Researcher: How does a binder grip a surface where greasy leucines and aromatic rings lie among charged side chains? It has to cover the hydrocarbon without stranding a charge away from water. Our target is a winged helix-turn-helix transcriptional regulator from Rhodocyclales, and our binder is a nanobody, numbered sequentially rather than by an antibody scheme.

The target sequence is: MDKTFFALSHPTRRALLERLAGGDLTIGEAADGLGDSPSQITKHVRILESAGLVARRREGRTHRLRFNAGPIDEALGWLGRQRAFWDGRLDALADYLDGQDRRDG

The starting nanobody is: QVQLVESGGGLVQPGGSLRLSCVASGFTSRYSVINWFRQAPGKEREFVAGVIWSNGETYYADSVKGRFTVSRDDAKNTVYLQMNSLKPEDTGVYYCKRYEVLRNESLWGQGTQVTVSS

Backbone model:
Amino acid sequence: MDKTFFALSHPTRRALLERLAGGDLTIGEAADGLGDSPSQITKHVRILESAGLVARRREGRTHRLRFNAGPIDEALGWLGRQRAFWDGRLDALADYLDGQDRRDG
Amino acid sequence: QVQLVESGGGLVQPGGSLRLSCVASGFTSRYSVINWFRQAPGKEREFVAGVIWSNGETYYADSVKGRFTVSRDDAKNTVYLQMNSLKPEDTGVYYCKRYEVLRNESLWGQGTQVTVSS
């Protein structure tokens, strides 16, 4: 859950996922035209993989990425039941949850 | 640009039924959450019911469980709220909200009035 929200909080990662929702792509294809450097894209892809939102498949020397919506469905189910979410966005919700931990903690 | 329009509100007697619709025009994705809210005069807006578009999972406020049902129609890009066994305390303006995860965008409809009175 926490990895999913963190992964979704960055606009580059959401753009990558939106492109992959249209079909499997190589890293280069998914990142084409985004403003991030190759090393930043690699880091973003690893974050998406760690959250289970992207799966990698090797085809010879090429790697293709696939979007896995399962973690999104789980996160949205939880979000839909939260009063704080009804006016918020994922980045605002991540900040709210961090504030709740510190206040409670 | 996506717009949401609620319809189906009206005046009904206690025990009656209504079906509300929330129609989205424009592009939407299956990775969205659609929630119904209501607001009675002088009260805060409160959650009523919702659905996750991609898998159809639904959830309800305790006050409406067993009486209200959310459903969706992919072809019409529409979410319905079936309200049965209506009570005077269900009176209010009903709003739909759609959150698009991959765009990080929320949209609200204008609302539709539901009045339950004898």
């Amino acid at each position: 859950m926490d990895k999913t929200f963190f992964a979704l909080s960055h606009p580059t990662r959401r753009a990558l996922l939106e492109r992959l929702a249209g079909g499997d792509l190589t890293i280069g294809e998914a990142a084409d035209g985004l403003g991030d450097s190759p090393s930043q894209i690699t880091k973003h892809v690893r974050i998406l993989e760690s959250a289970g939102l992207v799966a990698r498949r090797r085809e010879g020397r090429t790697h293709r990425l696939r979007f896995n919506a399962g973690p999104i469905d789980e996160a949205l189910g939880w979000l839909g039941r939260q009063r704080a979410f009804w006016d918020g966005r994922l980045d605002a919700l991540a900040d709210y949850l961090d504030g709740q931990d510190r206040r409670d903690g | 640009q996506v717009q949401l329009v609620e319809s189906g509100g009206g005046l009904v007697q206690p025990g009656g039924s209504l079906r509300l619709s929330c129609v989205a025009s424009g592009f939407t994705s299956r990775y969205s959450v659609i929630n119904w809210f209501r607001q009675a005069p002088g009260k805060e807006r409160e959650f009523v019911a919702g659905v996750i578009w991609s898998n159809g999972e639904t959830y309800y406020a305790d006050s409406v469980k067993g009486r209200f049902t959310v459903s969706r129609d992919d072809a019409k890009n529409t979410v319905y709220l079936q309200m049965n066994s209506l009570k005077p305390e269900d009176t209010g303006v009903y709003y739909c909200k759609r959150y698009e995860v991959l765009r990080n965008e929320s949209l609200w409809g204008q609302g539709t009035q539901v009045t339950v009175s004898s």

Modeller: All structures and outcomes here are computed, and none is measured. Each round is compared with the baseline, the best design so far.

Researcher: First, the binder's leucine 102 to valine, in CDR3. The leucine rests against the target's helical Leu17 and Glu18. How is predicted binding affected?

Modeller: Very negatively, with no reliable placement for the nanobody. Valine is shorter and branches next to the backbone, so it probably cannot fill the same space.

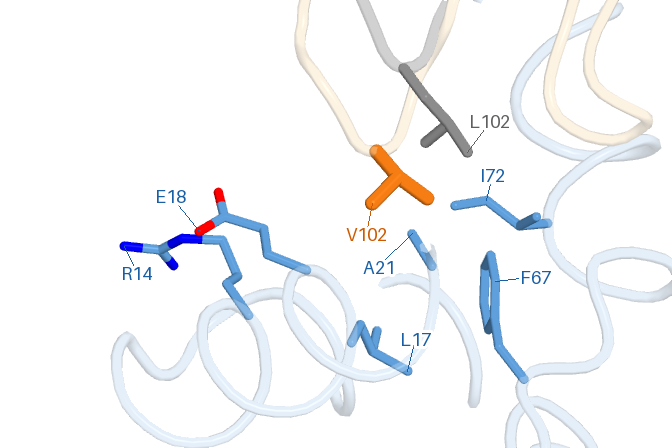
Leucine 102 to valine near target Leu17 and Glu18, with the old side chain gray, the new one orange and target residues blue. Throughout, dashed lines are the polar contacts of just the one model drawn; some don't hold up in repeat predictions, and the text doesn't count them.

Researcher: Does valine 101 to isoleucine strengthen or weaken the modelled complex? This CDR3 valine touches target Leu76.

Modeller: It strengthens it, and Ile101 enters the baseline. It keeps Leu76 and reaches target Leu8, while binder Tyr31 gains target Ile72. The extra carbon likely helps bridge the two leucines.

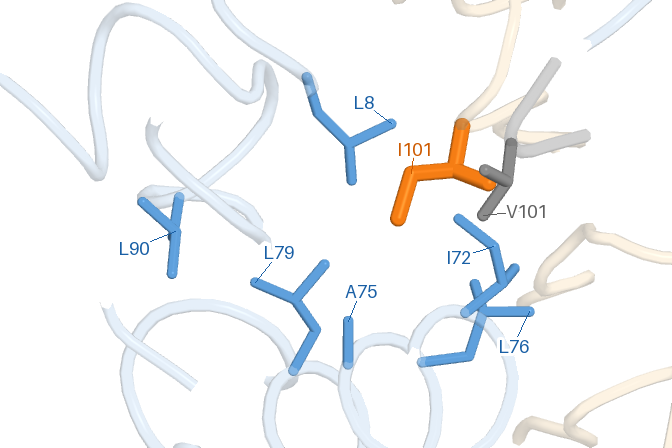
Valine 101 to isoleucine, with target Leu8, Ile72 and Leu76.

Researcher: Next come serine 32 to threonine, glutamate 57 to lysine and leucine 102 to tyrosine. Ser32 grazes target Leu76, Glu57 grazes Gly77 and Arg81, and Leu102 meets Leu17. Is this a predicted upgrade?

Modeller: No, a large downgrade, without a trustworthy pose. Lysine could repel target Arg81, and tyrosine brings a hydroxyl to a greasy patch, but the edits cannot be separated.

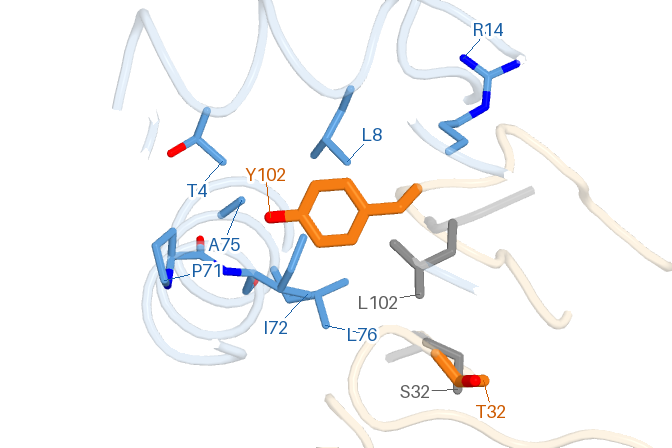
Leucine 102 to tyrosine and serine 32 to threonine, overlaid on the earlier pose near target Leu8, Arg14 and Leu76.

Researcher: CDR3's Asn104 touches target Arg14 and Leu93 and hydrogen-bonds to the Leu93 backbone. What does asparagine 104 to isoleucine do to predicted binding?

Modeller: It harms it greatly. Isoleucine keeps Arg14 and finds target Ala94 and Leu97, but its side chain cannot hydrogen-bond. The added hydrocarbon contact apparently fails to compensate.

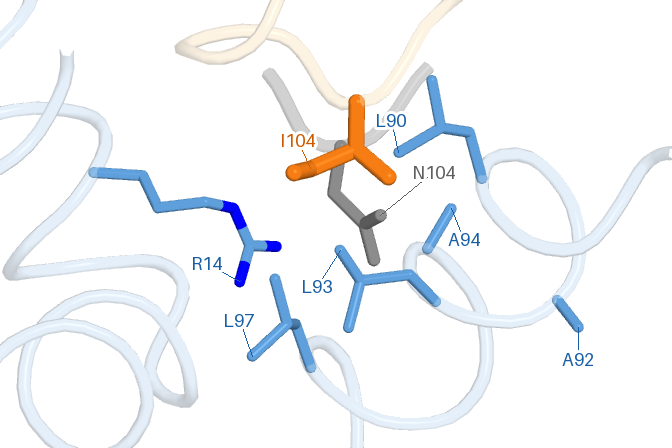
Asparagine 104 to isoleucine, with target Arg14, Leu93, Ala94 and Leu97.

Researcher: Take tyrosine 31 to phenylalanine with tyrosine 99 to aspartate. In CDR1, Tyr31 lies against target Phe67, Ala69 and Ile72, and in CDR3, Tyr99 hydrogen-bonds to the Leu93 backbone. Is the modelled complex stronger or weaker?

Modeller: Far weaker, and its arrangement is uncertain. I suspect the aspartate, which swaps a long aromatic side chain for a short charged one near target Asp91, though this round doesn't isolate it.

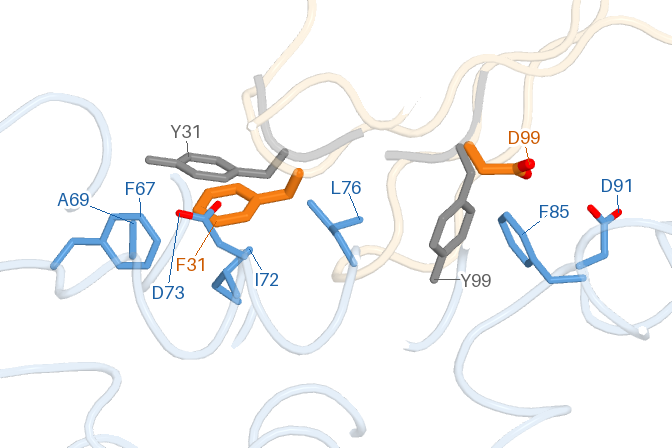
Tyrosine 31 to phenylalanine and tyrosine 99 to aspartate, overlaid on the earlier pose near target Phe67, Ile72 and Asp91.

Researcher: In CDR2, Ser54 hydrogen-bonds to target Asp73, and Tyr59 covers Gly80, Arg81 and Trp86. Is serine 54 to aspartate with tyrosine 59 to valine an expected upgrade?

Modeller: No, a steep downgrade, with no dependable pose. Aspartate would face another negative charge, and valine gives up a broad ring. Either could be responsible.

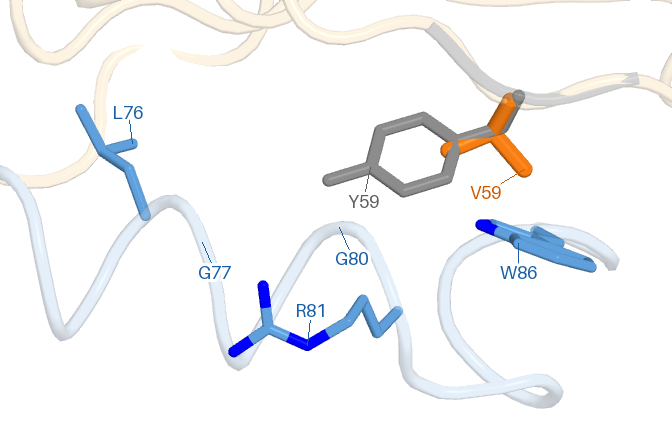
Tyrosine 59 to valine, overlaid on the earlier pose near target Gly80, Arg81 and Trp86.

Researcher: How does tyrosine 99 to leucine affect predicted binding? It replaces the residue bonded to the target's Leu93 backbone.

Modeller: Very badly, and the nanobody finds no convincing position. Leucine has neither the ring nor the hydroxyl, so hydrophobicity alone seems insufficient here.

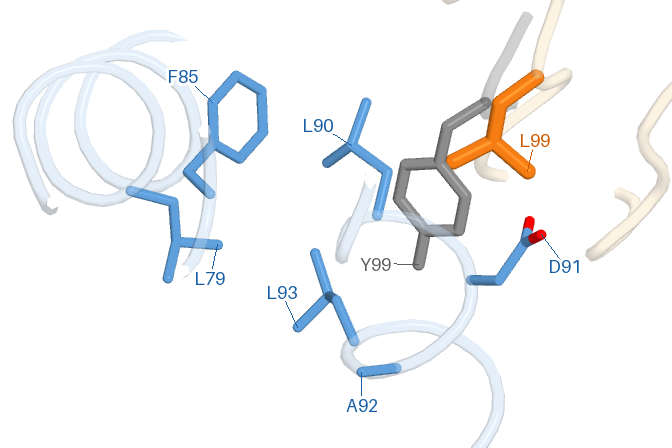
Tyrosine 99 to leucine, with target Phe85, Leu90 and Leu93.

Researcher: Now tyrosine 99 to tryptophan, at that same hydrogen bond, with isoleucine 52 to phenylalanine, where CDR2 meets target Leu76. Do they strengthen or weaken the modelled complex?

Modeller: They weaken it severely, leaving the pose unresolved. Both side chains grow, so crowding is plausible at either position.

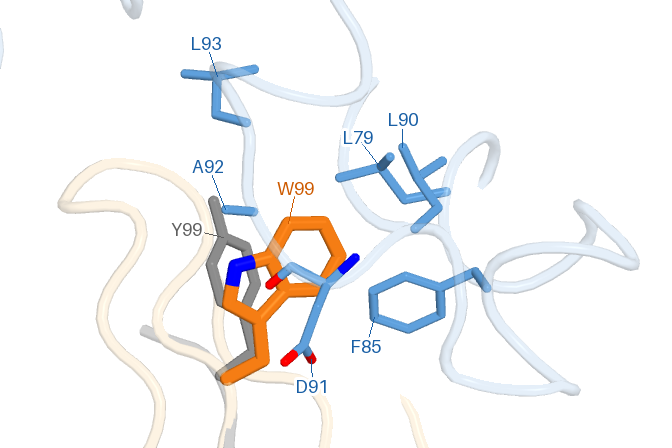
Tyrosine 99 to tryptophan, overlaid on the earlier pose near target Phe85, Leu90 and Leu93.

Researcher: Is glutamate 57 to glutamine a predicted upgrade? The glutamate only brushes target Gly77 and Arg81.

Modeller: No, a large downgrade. Gln57 makes no lasting contact, the nanobody shifts, and its Asn104 loses target Arg14. Such light contact hardly explains this, but Glu57 forms a salt bridge with Arg81 in the starting design, so its charge may matter.

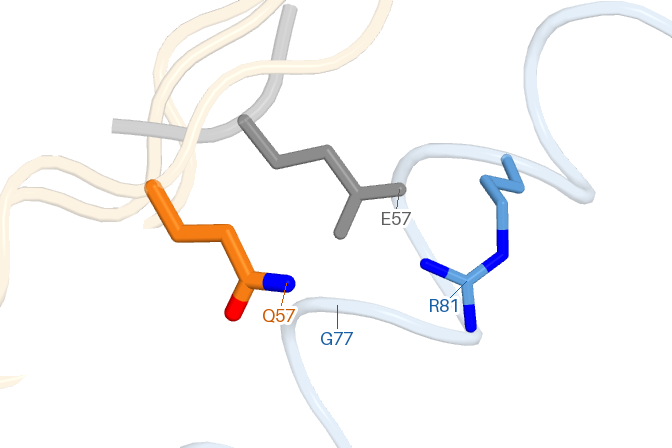
Glutamate 57 to glutamine, with target Gly77 and Arg81.

Researcher: Then glutamate 57 to serine, again beside target Arg81, with tyrosine 31 to phenylalanine, against Phe67, Ala69 and Ile72. How does predicted binding respond?

Modeller: Negatively. Phe31 keeps all three contacts and binder Arg30 gains a salt bridge to target Asp73, but Ser57 holds nothing steadily. Losing the negative charge is again the likelier cause.

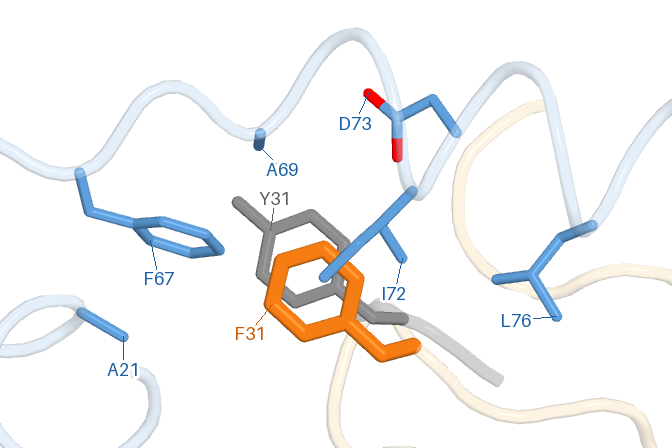
Tyrosine 31 to phenylalanine, with target Phe67, Ala69 and Ile72.

Researcher: Asn35 in CDR1 just reaches target Phe85, and Leu102 sits against Leu17. Do asparagine 35 to proline and leucine 102 to isoleucine strengthen or weaken the modelled complex?

Modeller: They weaken it greatly, and no credible pose emerges. Proline may disturb the nanobody's backbone, while isoleucine shares valine's early branching. Both remain suspects.

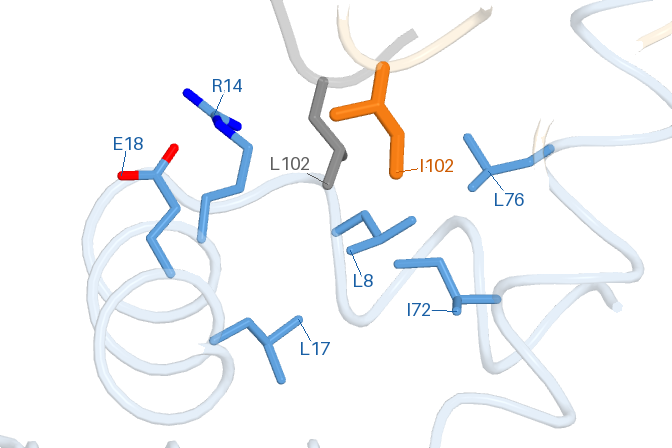
Leucine 102 to isoleucine, with target Leu8, Leu17 and Glu18.

Researcher: Consider tyrosine 31 to asparagine, lysine 97 to alanine and isoleucine 101 to valine. Tyr31 covers the target's Phe67 patch, CDR3's Lys97 forms a salt bridge with Asp91, and Ile101 spans Leu8 and Leu76. An expected upgrade?

Modeller: No, a major downgrade, and the placement is unreliable. Removing a ring, a charge and a carbon together probably weakens several footholds.

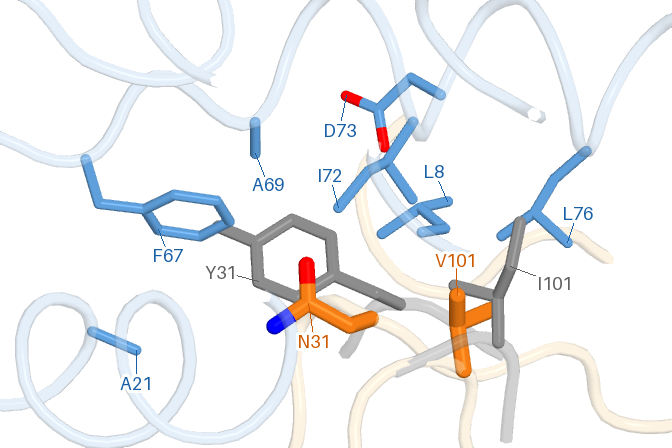
Tyrosine 31 to asparagine and isoleucine 101 to valine, with target Leu8, Phe67 and Leu76.

Researcher: What about tyrosine 31 to phenylalanine, tyrosine 59 to tryptophan and leucine 102 to phenylalanine? On the target, Tyr31 touches Phe67, Ala69 and Ile72, Tyr59 touches Gly80, Arg81 and Trp86, and Leu102 touches Leu17. How is predicted binding affected?

Modeller: Positively, and all three join the baseline. The pose shifts, and Phe31 adds target Ala21. Trp59 gives up Trp86 but hydrogen-bonds to the Gly80 backbone. Phe102 spreads across Leu17, Glu18, Phe67 and Ile72, and its backbone hydrogen-bonds to Arg14.

Elsewhere, binder Val33 gains target Gly80 and binder Asn55 gains Asp73, while binder Phe47 loses Trp86 and binder Asn104 loses Arg14. Broader coverage of the nonpolar surface may explain the gain, though no single edit can take the credit.

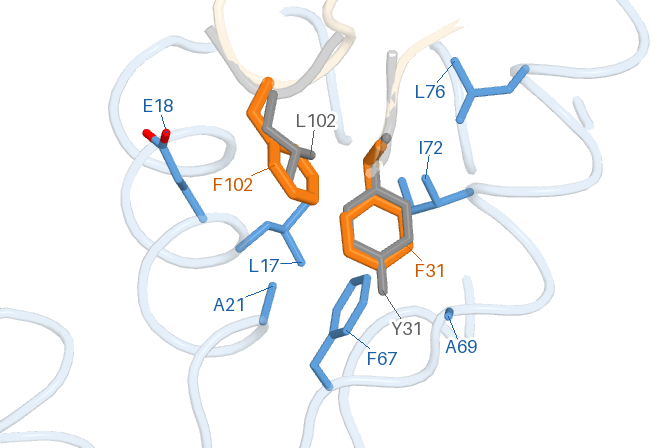
Tyrosine 31 to phenylalanine and leucine 102 to phenylalanine, with target Leu17, Ala21, Phe67 and Ile72.

Researcher: With that ring nestled among target Leu17, Glu18, Phe67 and Ile72, does phenylalanine 102 to tyrosine strengthen or weaken the modelled complex?

Modeller: It weakens it sharply. The nanobody moves, and Tyr102 touches only target Arg14. The hydroxyl is the sole difference, and this patch probably offers it neither room nor a partner.

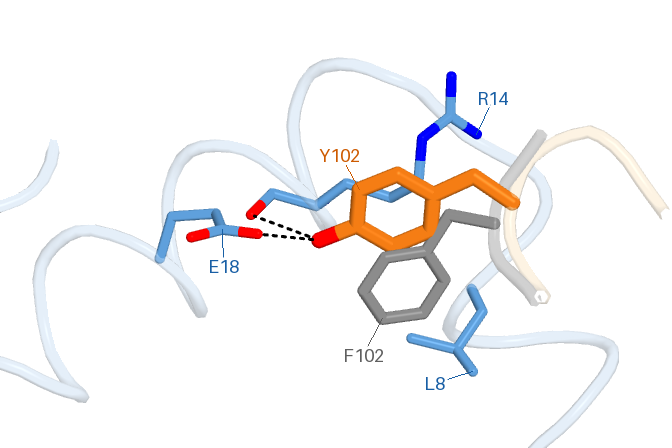
Phenylalanine 102 to tyrosine, with the old binder overlaid on the new pose near target Leu8, Arg14 and Glu18.

Researcher: In CDR1, Ser32 skims target Leu76, and Asn35 now skims Gly80. Is serine 32 to phenylalanine with asparagine 35 to tryptophan a predicted upgrade?

Modeller: Yes, and both are carried forward. Phe32 still only skims Leu76, but Trp35 lies against target Gly80 and Trp86 and hydrogen-bonds to the Gly80 backbone. The binder's framework Phe37 and Phe47 also meet Trp86, and its Lys97 bonds to that residue's backbone. Glycine's lack of a side chain likely lets the large ring approach. The contacts point to Trp35, although it isn't isolated.

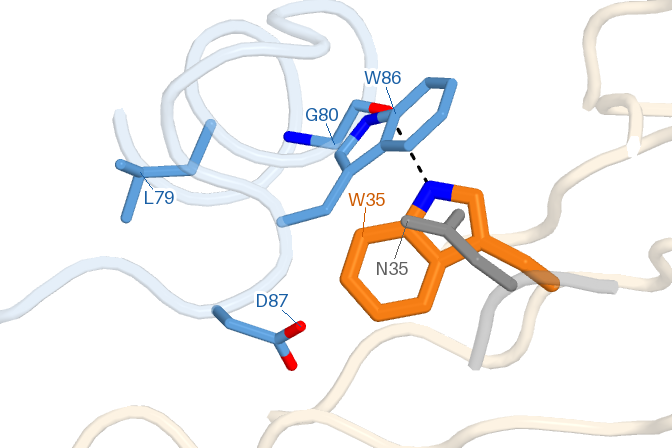
Asparagine 35 to tryptophan, with target Leu79, Gly80 and Trp86.

Researcher: Thr28 in CDR1 has no steady contact, while Arg103 in CDR3 lies against target Glu18 in a salt bridge. How do threonine 28 to serine and arginine 103 to tyrosine affect predicted binding?

Modeller: Negatively. Ser28 stays unengaged, and Tyr103 keeps Glu18 through contact and a hydrogen bond. Binder Tyr99 gains target Leu76 while binder Phe31 loses it, and Phe102 trades target Phe67 for contact with Arg14. Even though binder Glu100 is no longer close to the like-charged Glu18, a neutral hydroxyl seems a poor substitute for the salt bridge.

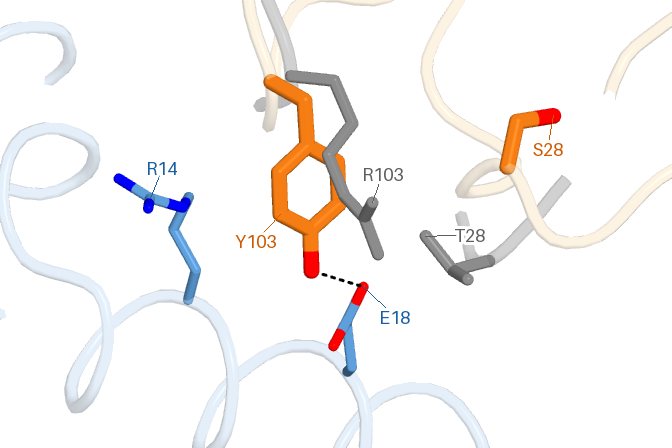
Arginine 103 to tyrosine and threonine 28 to serine, with the old binder overlaid on the new pose near target Arg14 and Glu18.

Researcher: Which design comes out best overall?

Modeller: The one carrying Phe31, Phe32, Trp35, Trp59, Ile101 and Phe102. Its interface is confidently modelled, and its predicted binding is far better than the starting nanobody's.

Its sequence is: QVQLVESGGGLVQPGGSLRLSCVASGFTSRFFVIWWFRQAPGKEREFVAGVIWSNGETWYADSVKGRFTVSRDDAKNTVYLQMNSLKPEDTGVYYCKRYEIFRNESLWGQGTQVTVSS

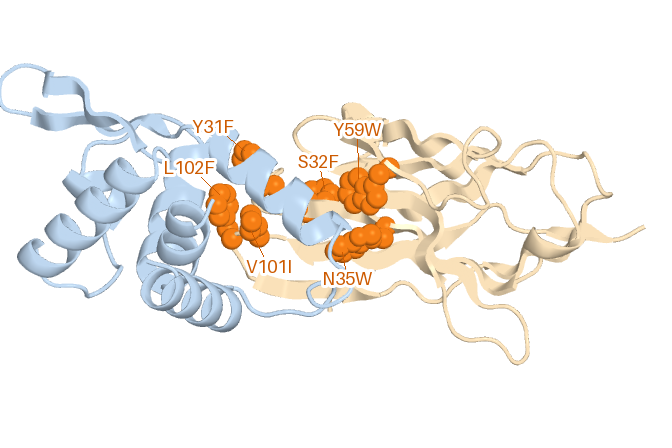
The whole final complex, with the target pale blue, the binder pale orange and side chains that differ from the start as orange spheres.

Researcher: So what does this target want from a binder?

Modeller: The predictions favor nonpolar side chains over the target's Leu8, Leu17, Phe67, Ile72 and Leu76, supplied by binder Phe31, Val33, Ile52, Ile101 and Phe102. Around target Gly80 and Trp86 they favor broad rings, with binder Trp35 and Trp59 supported by framework Phe37 and Phe47.

They also favor matched polar partners: binder Glu57 for target Arg81, Arg103 for Glu18, Ser54 for Asp73, and Lys97 and Asn104 for the target's backbone. Binder Tyr99 is worth keeping, since every variant replacing it fares much worse, although it has no steady contact in the final model.

In the binder, they argue against early branching or a hydroxyl at 102, a purely greasy side chain at 104, and losing the charge at 57 or, less certainly, at 103.